The target is the competence protein TfoX from Bradyrhizobium, or possibly one domain of it, and the starting design is a helical minibinder of 89 residues.

Target sequence: MDRDFLIDLFADFGPVTIRKMFSGFGISADGTNFALALRAGLYFRADEQTIPQFEAEGSTPFQYQTRAKTVTVNSYWQLPARLFDDSEELAEWARAALAAAQRAALRKRPKVGKAAKAVAKRPAPKRKPAKRNARA

Starting design: SISNSPPVKAFEELFLRVRREMEAFLSGSGPGQFDEEAAYRELKAVIVAGDLSPEDVRAVYEAHAPSGLKPMVAALIRAAAEHRARRAQ

Computed backbone of the complex, before any changes:
């Protein structure tokens, strides 16, 4: 993927800023990075609100190797391949990725008395219904 | 293994800071940008100032680096080799 391809890919989403990296490209809108174009594919920022739609498409999170282990980056999930041919739906997914990135930014901003909202209390994932609620 | 010399330790400390910044960016801890070009320039300046060998740079990378920094580290190893070749002229 090169810069011109990425600009065209996001045409229905709107203007993006593309920064060259040694590993590929970082893709931003409104000053917020929401996607990474890497050798392994195009990855969109994701969070608990959007991960289910990636899972429904059989997508996976970005992974990389260190000497000790494989690290899973749960905040970036691979764009389903079918969306490369559907710029209008891709734009919807891109807007959701930007929103996820913006939600993360609001949680990161230092505030007096603000606690991290990493809700770690979850049930064992039980297939209680098709609509899975992984909250314990 | 990583040398205990002060210039190599300075490089290692900066590399670990850069790695933490990249990991924070990837973990989704905010909308922040990871400025890989700025990180490269800072790391290269430390390599040159401390006259680090390509082997020193490689040792720090292999002890600490995730694969996401591999292309940048390859460039740093080349920069160390080029700097030393110029000194030997």
């Amino acid at each position: 993927m090169d810069r011109d391809f990425l600009i065209d890919l996001f045409a229905d989403f709107g203007p993006v800023t593309i920064r060259k990296m040694f590993s590929g490209f970082g893709i931003s809108a409104d000053g917020t990075n929401f996607a990474l174009a890497l050798r392994a594919g195009l990855y969109f920022r994701a969070d608990e609100q959007t991960i289910p739609q990636f899972e429904a498409e059989g997508s996976t999170p970005f992974q990389y190797q260190t000497r000790a282990k494989t690290v899973t980056v749960n905040s970036y999930w691979q764009l389903p391949a079918r969306l490369f041919d559907d710029s209008e739906e891709l734009a919807e997914w891109a807007r959701a990725a930007l929103a996820a990135a913006q939600r993360a930014a609001l949680r990161k901003r230092p505030k007096v008395g603000k606690a991290a909202k990493a809700v770690a209390k979850r049930p064992a994932p039980k297939r209680k219904p098709a609509k899975r609620n992984a909250r314990a | 293994s990583i040398s205990n010399s002060p210039p190599v330790k300075a490089f290692e400390e900066l590399f670990l800071r850069v790695r933490r910044e990249m990991e924070a960016f990837l973990s989704g801890s905010g909308p922040g940008q990871f400025d890989e070009e700025a990180a490269y320039r800072e790391l290269k300046a430390v390599i040159v100032a401390g006259d680090l060998s390509p082997e020193d740079v490689r040792a720090v990378y292999e002890a600490h680096a995730p694969s996401g920094l591999k292309p940048m580290v390859a460039a740093l190893i080349r920069a160390a080799a080029e700097h030393r070749a110029r000194r030997a002229q």

All structures and binding effects described here come from computation rather than measurement.

The binder's first helix rests Phe25 against target Asn33 and Leu36, and Leu26 against target Val73. Its second and fourth helices gather around target Phe22, which meets binder Glu36, Tyr40, Pro71, Met72 and Ala75. Binder Glu62, Pro66 and Ser67 follow the target stretch from Tyr64 to Arg67, and binder Asp35 forms a salt bridge with target Arg19. Mutations always refer to the binder, and each variant is compared with the baseline, the best design up to that point.

## Variant 1: E23Q and E36F

With E23Q and E36F, the design is expected to be a weaker binder. In the baseline, Glu23 only grazes target Tyr64, while Glu36 lies against target Met21 and Phe22 and hydrogen-bonds to the Phe22 backbone. A phenylalanine side chain cannot make that bond, which may matter, but the variant cannot be placed reliably and the two mutations are not separated.

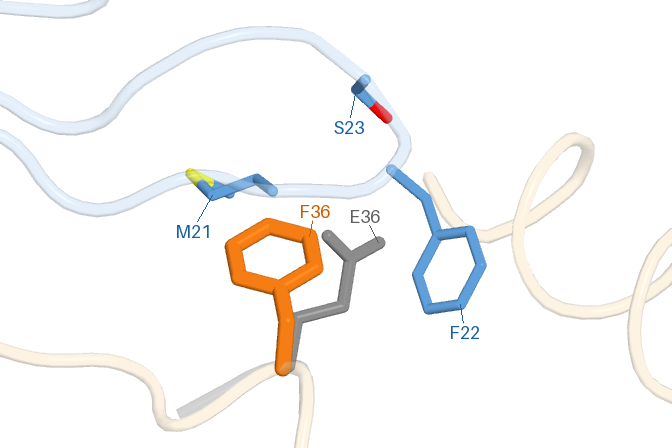
E36F, overlaid on the earlier pose near target Met21, Phe22 and Ser23, with the old side chain gray, the new one orange and target residues blue. Only one of the repeated predictions is pictured each time, with dashes for its possible hydrogen bonds; a bond that most other predictions lack is treated as absent in the text.

## Variant 2: A65D

A65D is expected to make a stronger binder. Ala65, in the loop before the fourth helix, hardly reaches target Thr66. Aspartate lies against that residue and hydrogen-bonds both to it and to the backbone of target Arg67, which plausibly explains the gain. Nearby, binder Ser67 trades its bonds with target Gln65 for one with Tyr64, and the backbone of binder Tyr61 bonds to target Arg67. A65D joins the baseline.

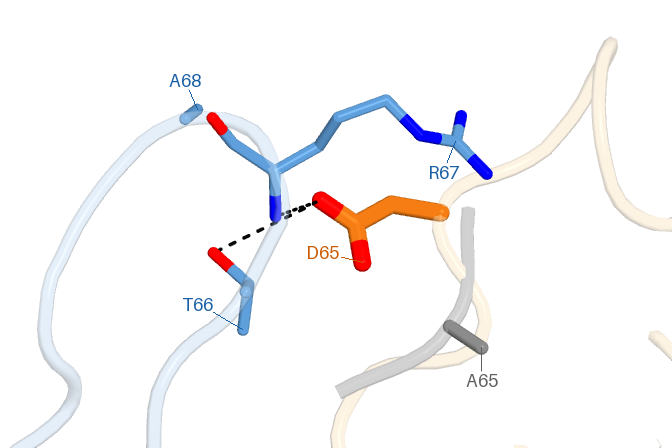
A65D beside target Thr66, Arg67 and Ala68.

## Variant 3: Y61W

The Y61W variant is expected to bind more weakly. Tyr61, in the third helix, reaches target Arg67 through its backbone, so a larger ring offers no obvious benefit. Tryptophan might disturb the local packing, but the pose is too uncertain to show a cause.

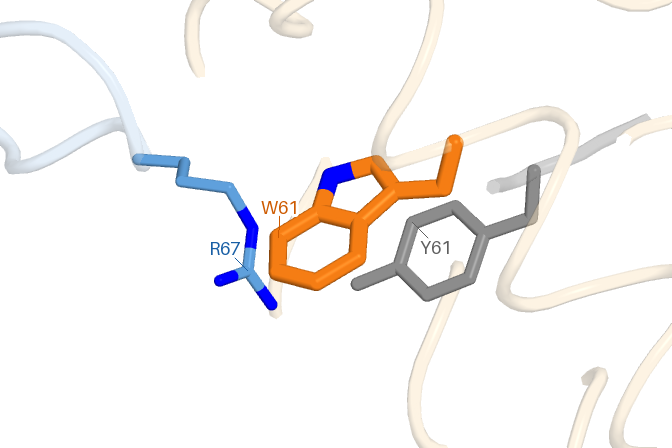
Y61W beside target Arg67.

## Variant 4: F25H

F25H gives what is expected to be a much weaker binder. Phe25 sits against target Asn33 and Leu36, and with histidine there is no dependable pose. Histidine is also aromatic but is smaller and more polar, so this spot seems to need a sizeable hydrophobic ring.

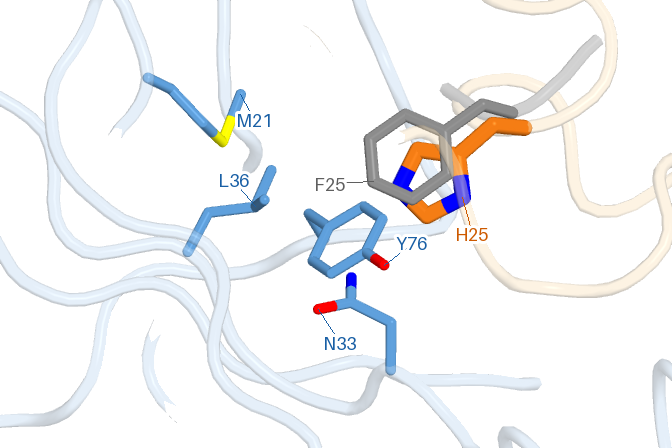
F25H among target Met21, Asn33, Leu36 and Tyr76.

## Variant 5: D65P

A weaker binder is expected from D65P. Proline has no side-chain group to reproduce the hydrogen bonds of Asp65 with target Thr66 and Arg67. It also restricts the loop's backbone, which could be part of why the variant has no clear placement.

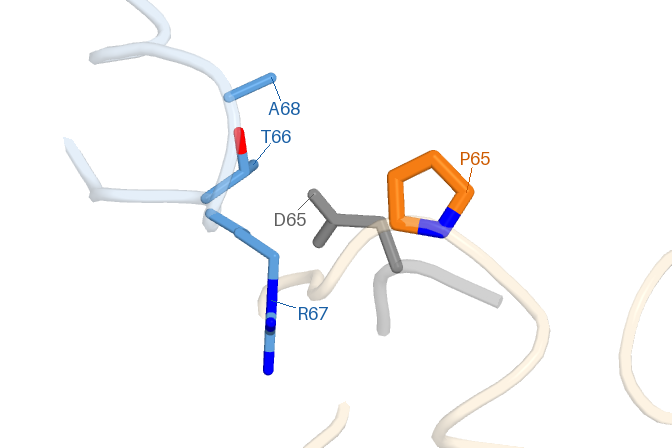
D65P beside target Thr66, Arg67 and Ala68.

## Variant 6: E36K

With E36K, binding is expected to be far weaker. Glu36 touches target Met21 and Phe22 and bonds to the Phe22 backbone, whereas the lysine variant settles into no reliable arrangement. A longer, positively charged side chain probably fits this polar contact poorly.

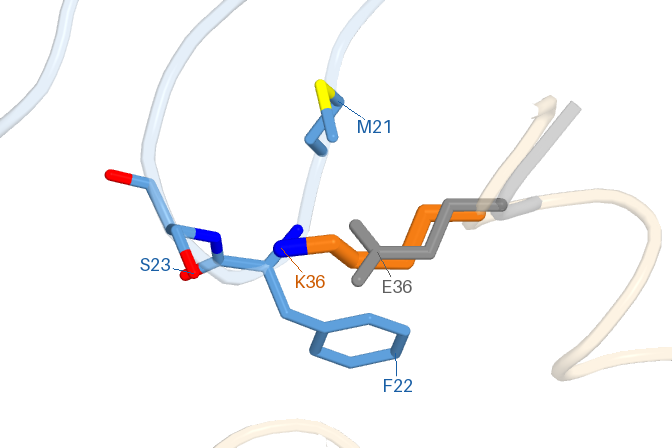
E36K, overlaid on the earlier pose near target Met21, Phe22 and Ser23.

## Variant 7: G68V

The design carrying G68V is expected to be a much stronger binder. Gly68, early in the fourth helix, only brushes target Tyr64, while valine presses against it. The branched hydrophobic side chain likely fills space that glycine leaves empty.

Elsewhere, the backbone of binder Gly32 pairs with that of target Asn33, and binder Gln33 bonds to target Ser28. Binder Leu26 and Ser67 lose contact with target Tyr64, as binder Glu36 does with target Met21. G68V is carried forward.

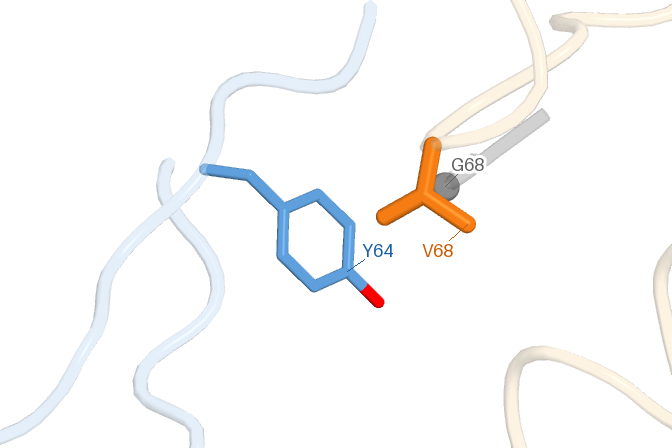
G68V beside target Tyr64.

## Variant 8: E36N and D65A

Together, E36N and D65A are expected to yield a stronger binder. The shorter, neutral Asn36 keeps the hydrogen bond to the backbone of target Phe22 and leans on target Met21 instead of Phe22. Position 65 returns to alanine and gives up its contacts with target Thr66 and Arg67, so the aspartate appears dispensable in this setting.

Target Phe22 also changes partners, leaving binder Tyr40, Met72 and Ala75 and meeting binder Met22. That methionine now touches target Tyr64 too, and binder Phe25 reaches target Met21. Neither mutation can be credited alone, and both enter the baseline.

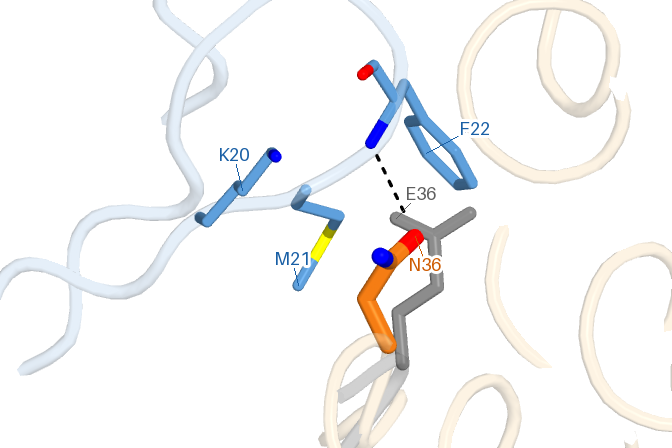
E36N beside target Lys20, Met21 and Phe22.

## Variant 9: R19Q, L26I and Q33K

The combination of R19Q, L26I and Q33K is expected to bind much more weakly. Binder Arg19 has no lasting target contact, but Leu26 nestles among target Phe22, Tyr64, Val73 and Tyr76, and Gln33 bonds to target Ser28 and the Gly31 backbone. Isoleucine branches closer to the backbone than leucine and may fit badly, while lysine may lose the glutamine's bonds. Without a trustworthy pose, the cause stays open.

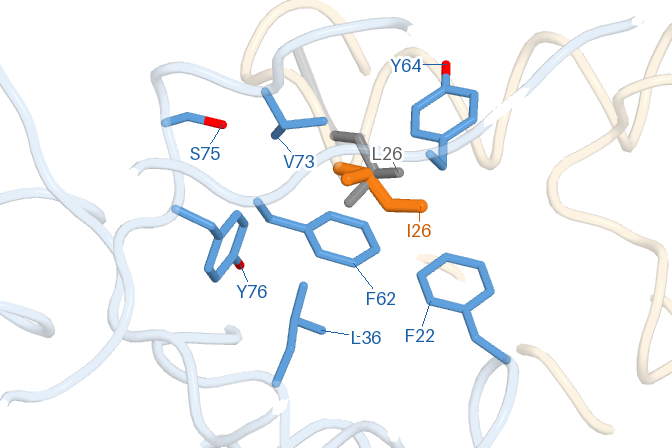
L26I, overlaid on the earlier pose among target Phe22, Leu36, Phe62, Tyr64, Val73, Ser75 and Tyr76.

## Variant 10: N36D, E37D and L69I

N36D, E37D and L69I are expected to make a weaker binder. Asp36 keeps the asparagine's contacts and adds a salt bridge with target Lys20. Position 37 still only skims that lysine, and Ile69 touches target Phe22 as leucine did. The one loss is between binder Leu26 and target Tyr76. These contacts do not readily explain the result, and an added salt bridge is evidently no guarantee of improvement.

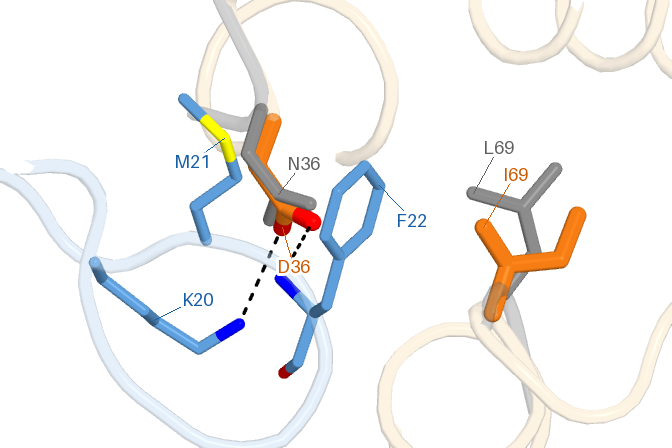
N36D and L69I near target Lys20, Met21 and Phe22.

## Variant 11: F25M, L26I and G30E

A far weaker binder is expected when F25M, L26I and G30E are combined. Phe25 by now contacts target Met21, Phe22, Asn33 and Leu36, so this variant reshapes two heavily engaged neighbors at once. It also puts a charge on loop residue Gly30, which lies just within reach of target Lys108. The placement is uncertain, and disrupted hydrophobic packing is a likely but unisolated cause.

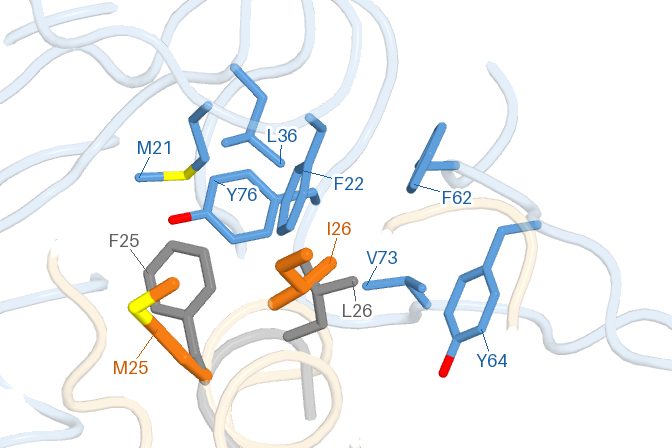
L26I and F25M, overlaid on the earlier pose among target Met21, Phe22, Leu36, Phe62, Tyr64, Val73 and Tyr76.

## Variant 12: L26E and Q33I

With L26E and Q33I, the design is expected to be a much weaker binder. Glutamate brings a charge to where Leu26 meets target Val73 and several aromatic rings. Isoleucine removes the amide that Gln33 uses to bond to target Ser28 and Gly31. Either mismatch could account for the lack of a well-defined complex.

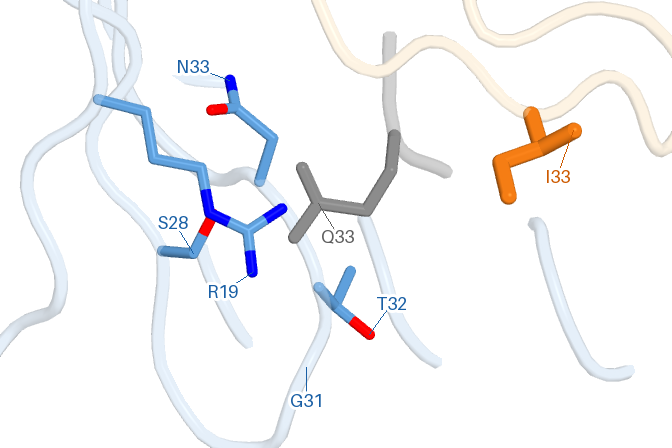
Q33I, overlaid on the earlier pose near target Arg19, Ser28, Gly31, Thr32 and Asn33.

## Variant 13: E23Q and P71K

Pairing E23Q with P71K is expected to weaken binding greatly. Glu23 has only a glancing contact with target Tyr64, whereas Pro71 sits against target Phe22 and Ser23. A long, charged lysine may be a poor substitute for that compact ring, but no clear pose emerges, and E23Q has not been tried alone.

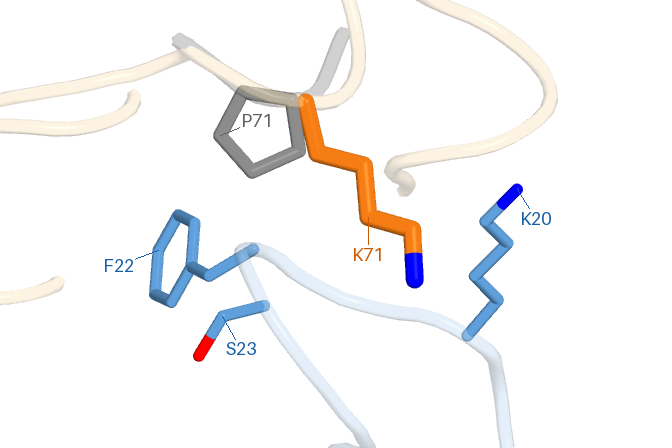
P71K, overlaid on the earlier pose near target Lys20, Phe22 and Ser23.

## Variant 14: L26W, N36Q and P71F

The variant with L26W, N36Q and P71F is expected to be a far weaker binder. All three mutations enlarge residues that already contact target Phe22, with Leu26 and Pro71 touching it and Asn36 bonding to its backbone. Crowding is a reasonable guess, although the structure is too uncertain to confirm it.

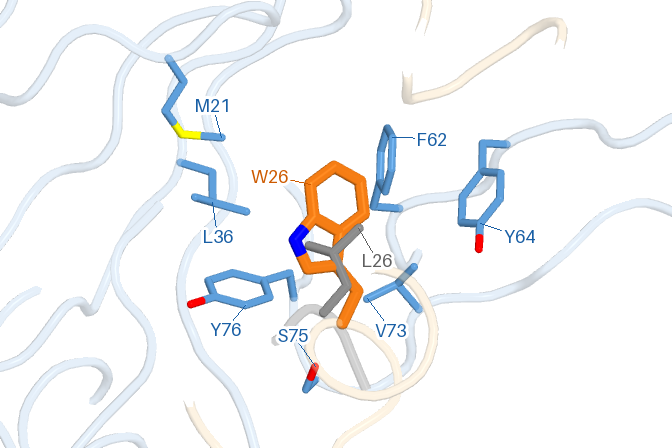
L26W among target Met21, Leu36, Phe62, Tyr64, Val73, Ser75 and Tyr76.

## Variant 15: M22A, G32D and P66V

M22A, G32D and P66V together are expected to give a stronger binder. In the loop after the first helix, Asp32 exchanges the glycine's backbone bond with target Asn33 for salt bridges with target Arg45 and Lys108, a good match of charges. Val66 keeps the proline's contact with target Tyr64.

Ala22 still touches target Phe22 but withdraws from Tyr64. This may make room for binder Glu23, which now lies against that tyrosine and hydrogen-bonds to it. Binder Leu26 swaps target Tyr76 for Phe62. The individual contributions are unresolved, and all three mutations are kept.

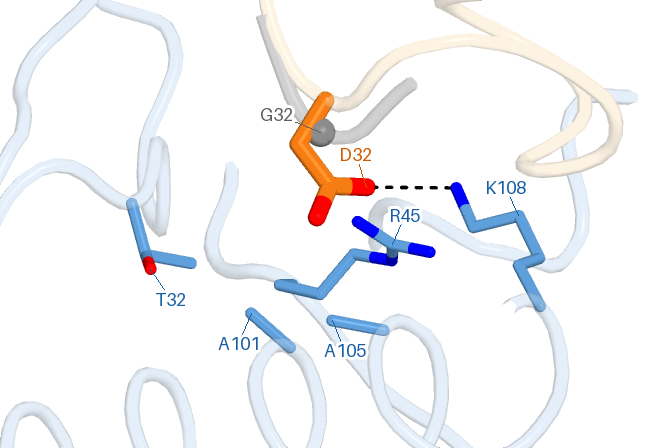
G32D among target Thr32, Arg45, Ala101, Ala105 and Lys108.

## Variant 16: D32M and V66R

D32M with V66R is expected to produce a much weaker binder. Met32 touches target Thr32 and Ala105 and restores the backbone bond with target Asn33, but both salt bridges disappear. Arg66 lies against target Thr66 instead of Tyr64. Binder Glu23 also stops resting on target Tyr64, Leu26 leaves target Phe62, and the Gly28 backbone loses its bond to target Lys108. The lost charge pairing and the looser packing around Tyr64 could both contribute.

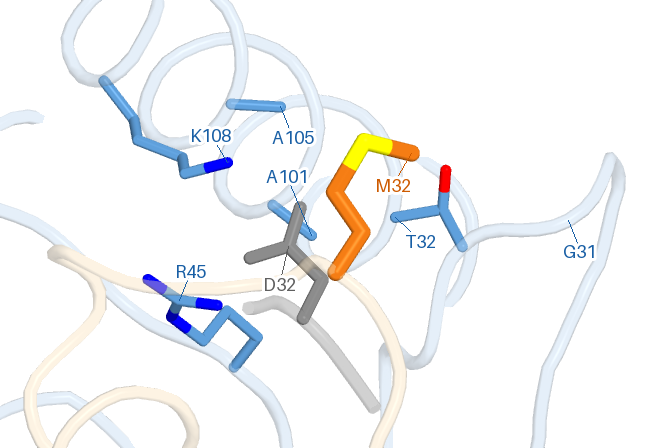
D32M among target Gly31, Thr32, Arg45, Ala101, Ala105 and Lys108.

## What the target wants

The best design is variant 15, which differs from the start by M22A, G32D, E36N, P66V and G68V. It is expected to be a much stronger binder than the starting design, and its interface is predicted with confidence.

Final design: SISNSPPVKAFEELFLRVRREAEAFLSGSGPDQFDNEAAYRELKAVIVAGDLSPEDVRAVYEAHAVSVLKPMVAALIRAAAEHRARRAQ

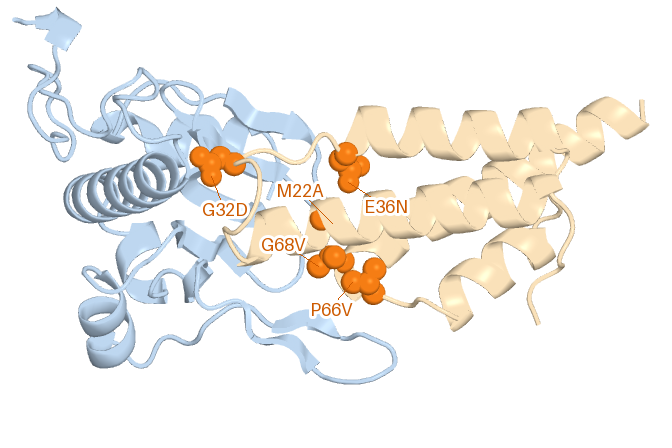
The whole final complex, with the target pale blue, the binder pale orange and the side chains that differ from the start as orange spheres.

The predictions favor a closely fitted hydrophobic center around target Met21, Phe22, Phe62 and Tyr64. Binder Phe25 and Leu26 carry much of it, supported by Ala22, Phe34, Val66 and Leu69, with a compact Pro71 against target Ser23. Valine at binder position 68, which ends up touching all three aromatic residues, gives the clearest predicted gain from a single mutation.

Around that center, the predictions favor specific polar partners on the binder: an acidic residue at 32 for target Arg45 and Lys108, a short neutral amide at 36 for the target Phe22 backbone, and Glu23 for target Tyr64. Backbone hydrogen bonds from binder Glu62, Ala65 and Ser67 hold target Gln65 and Arg67, though these are inferred to matter from the structure alone.

Binder mutations to avoid, each predicted to weaken binding on its own, are histidine at 25, lysine at 36, tryptophan at 61 and proline at 65. Every variant that replaces Leu26, Gln33 or Pro71 is also expected to bind far more weakly, although always with other mutations present, so the predictions favor leaving those residues in place.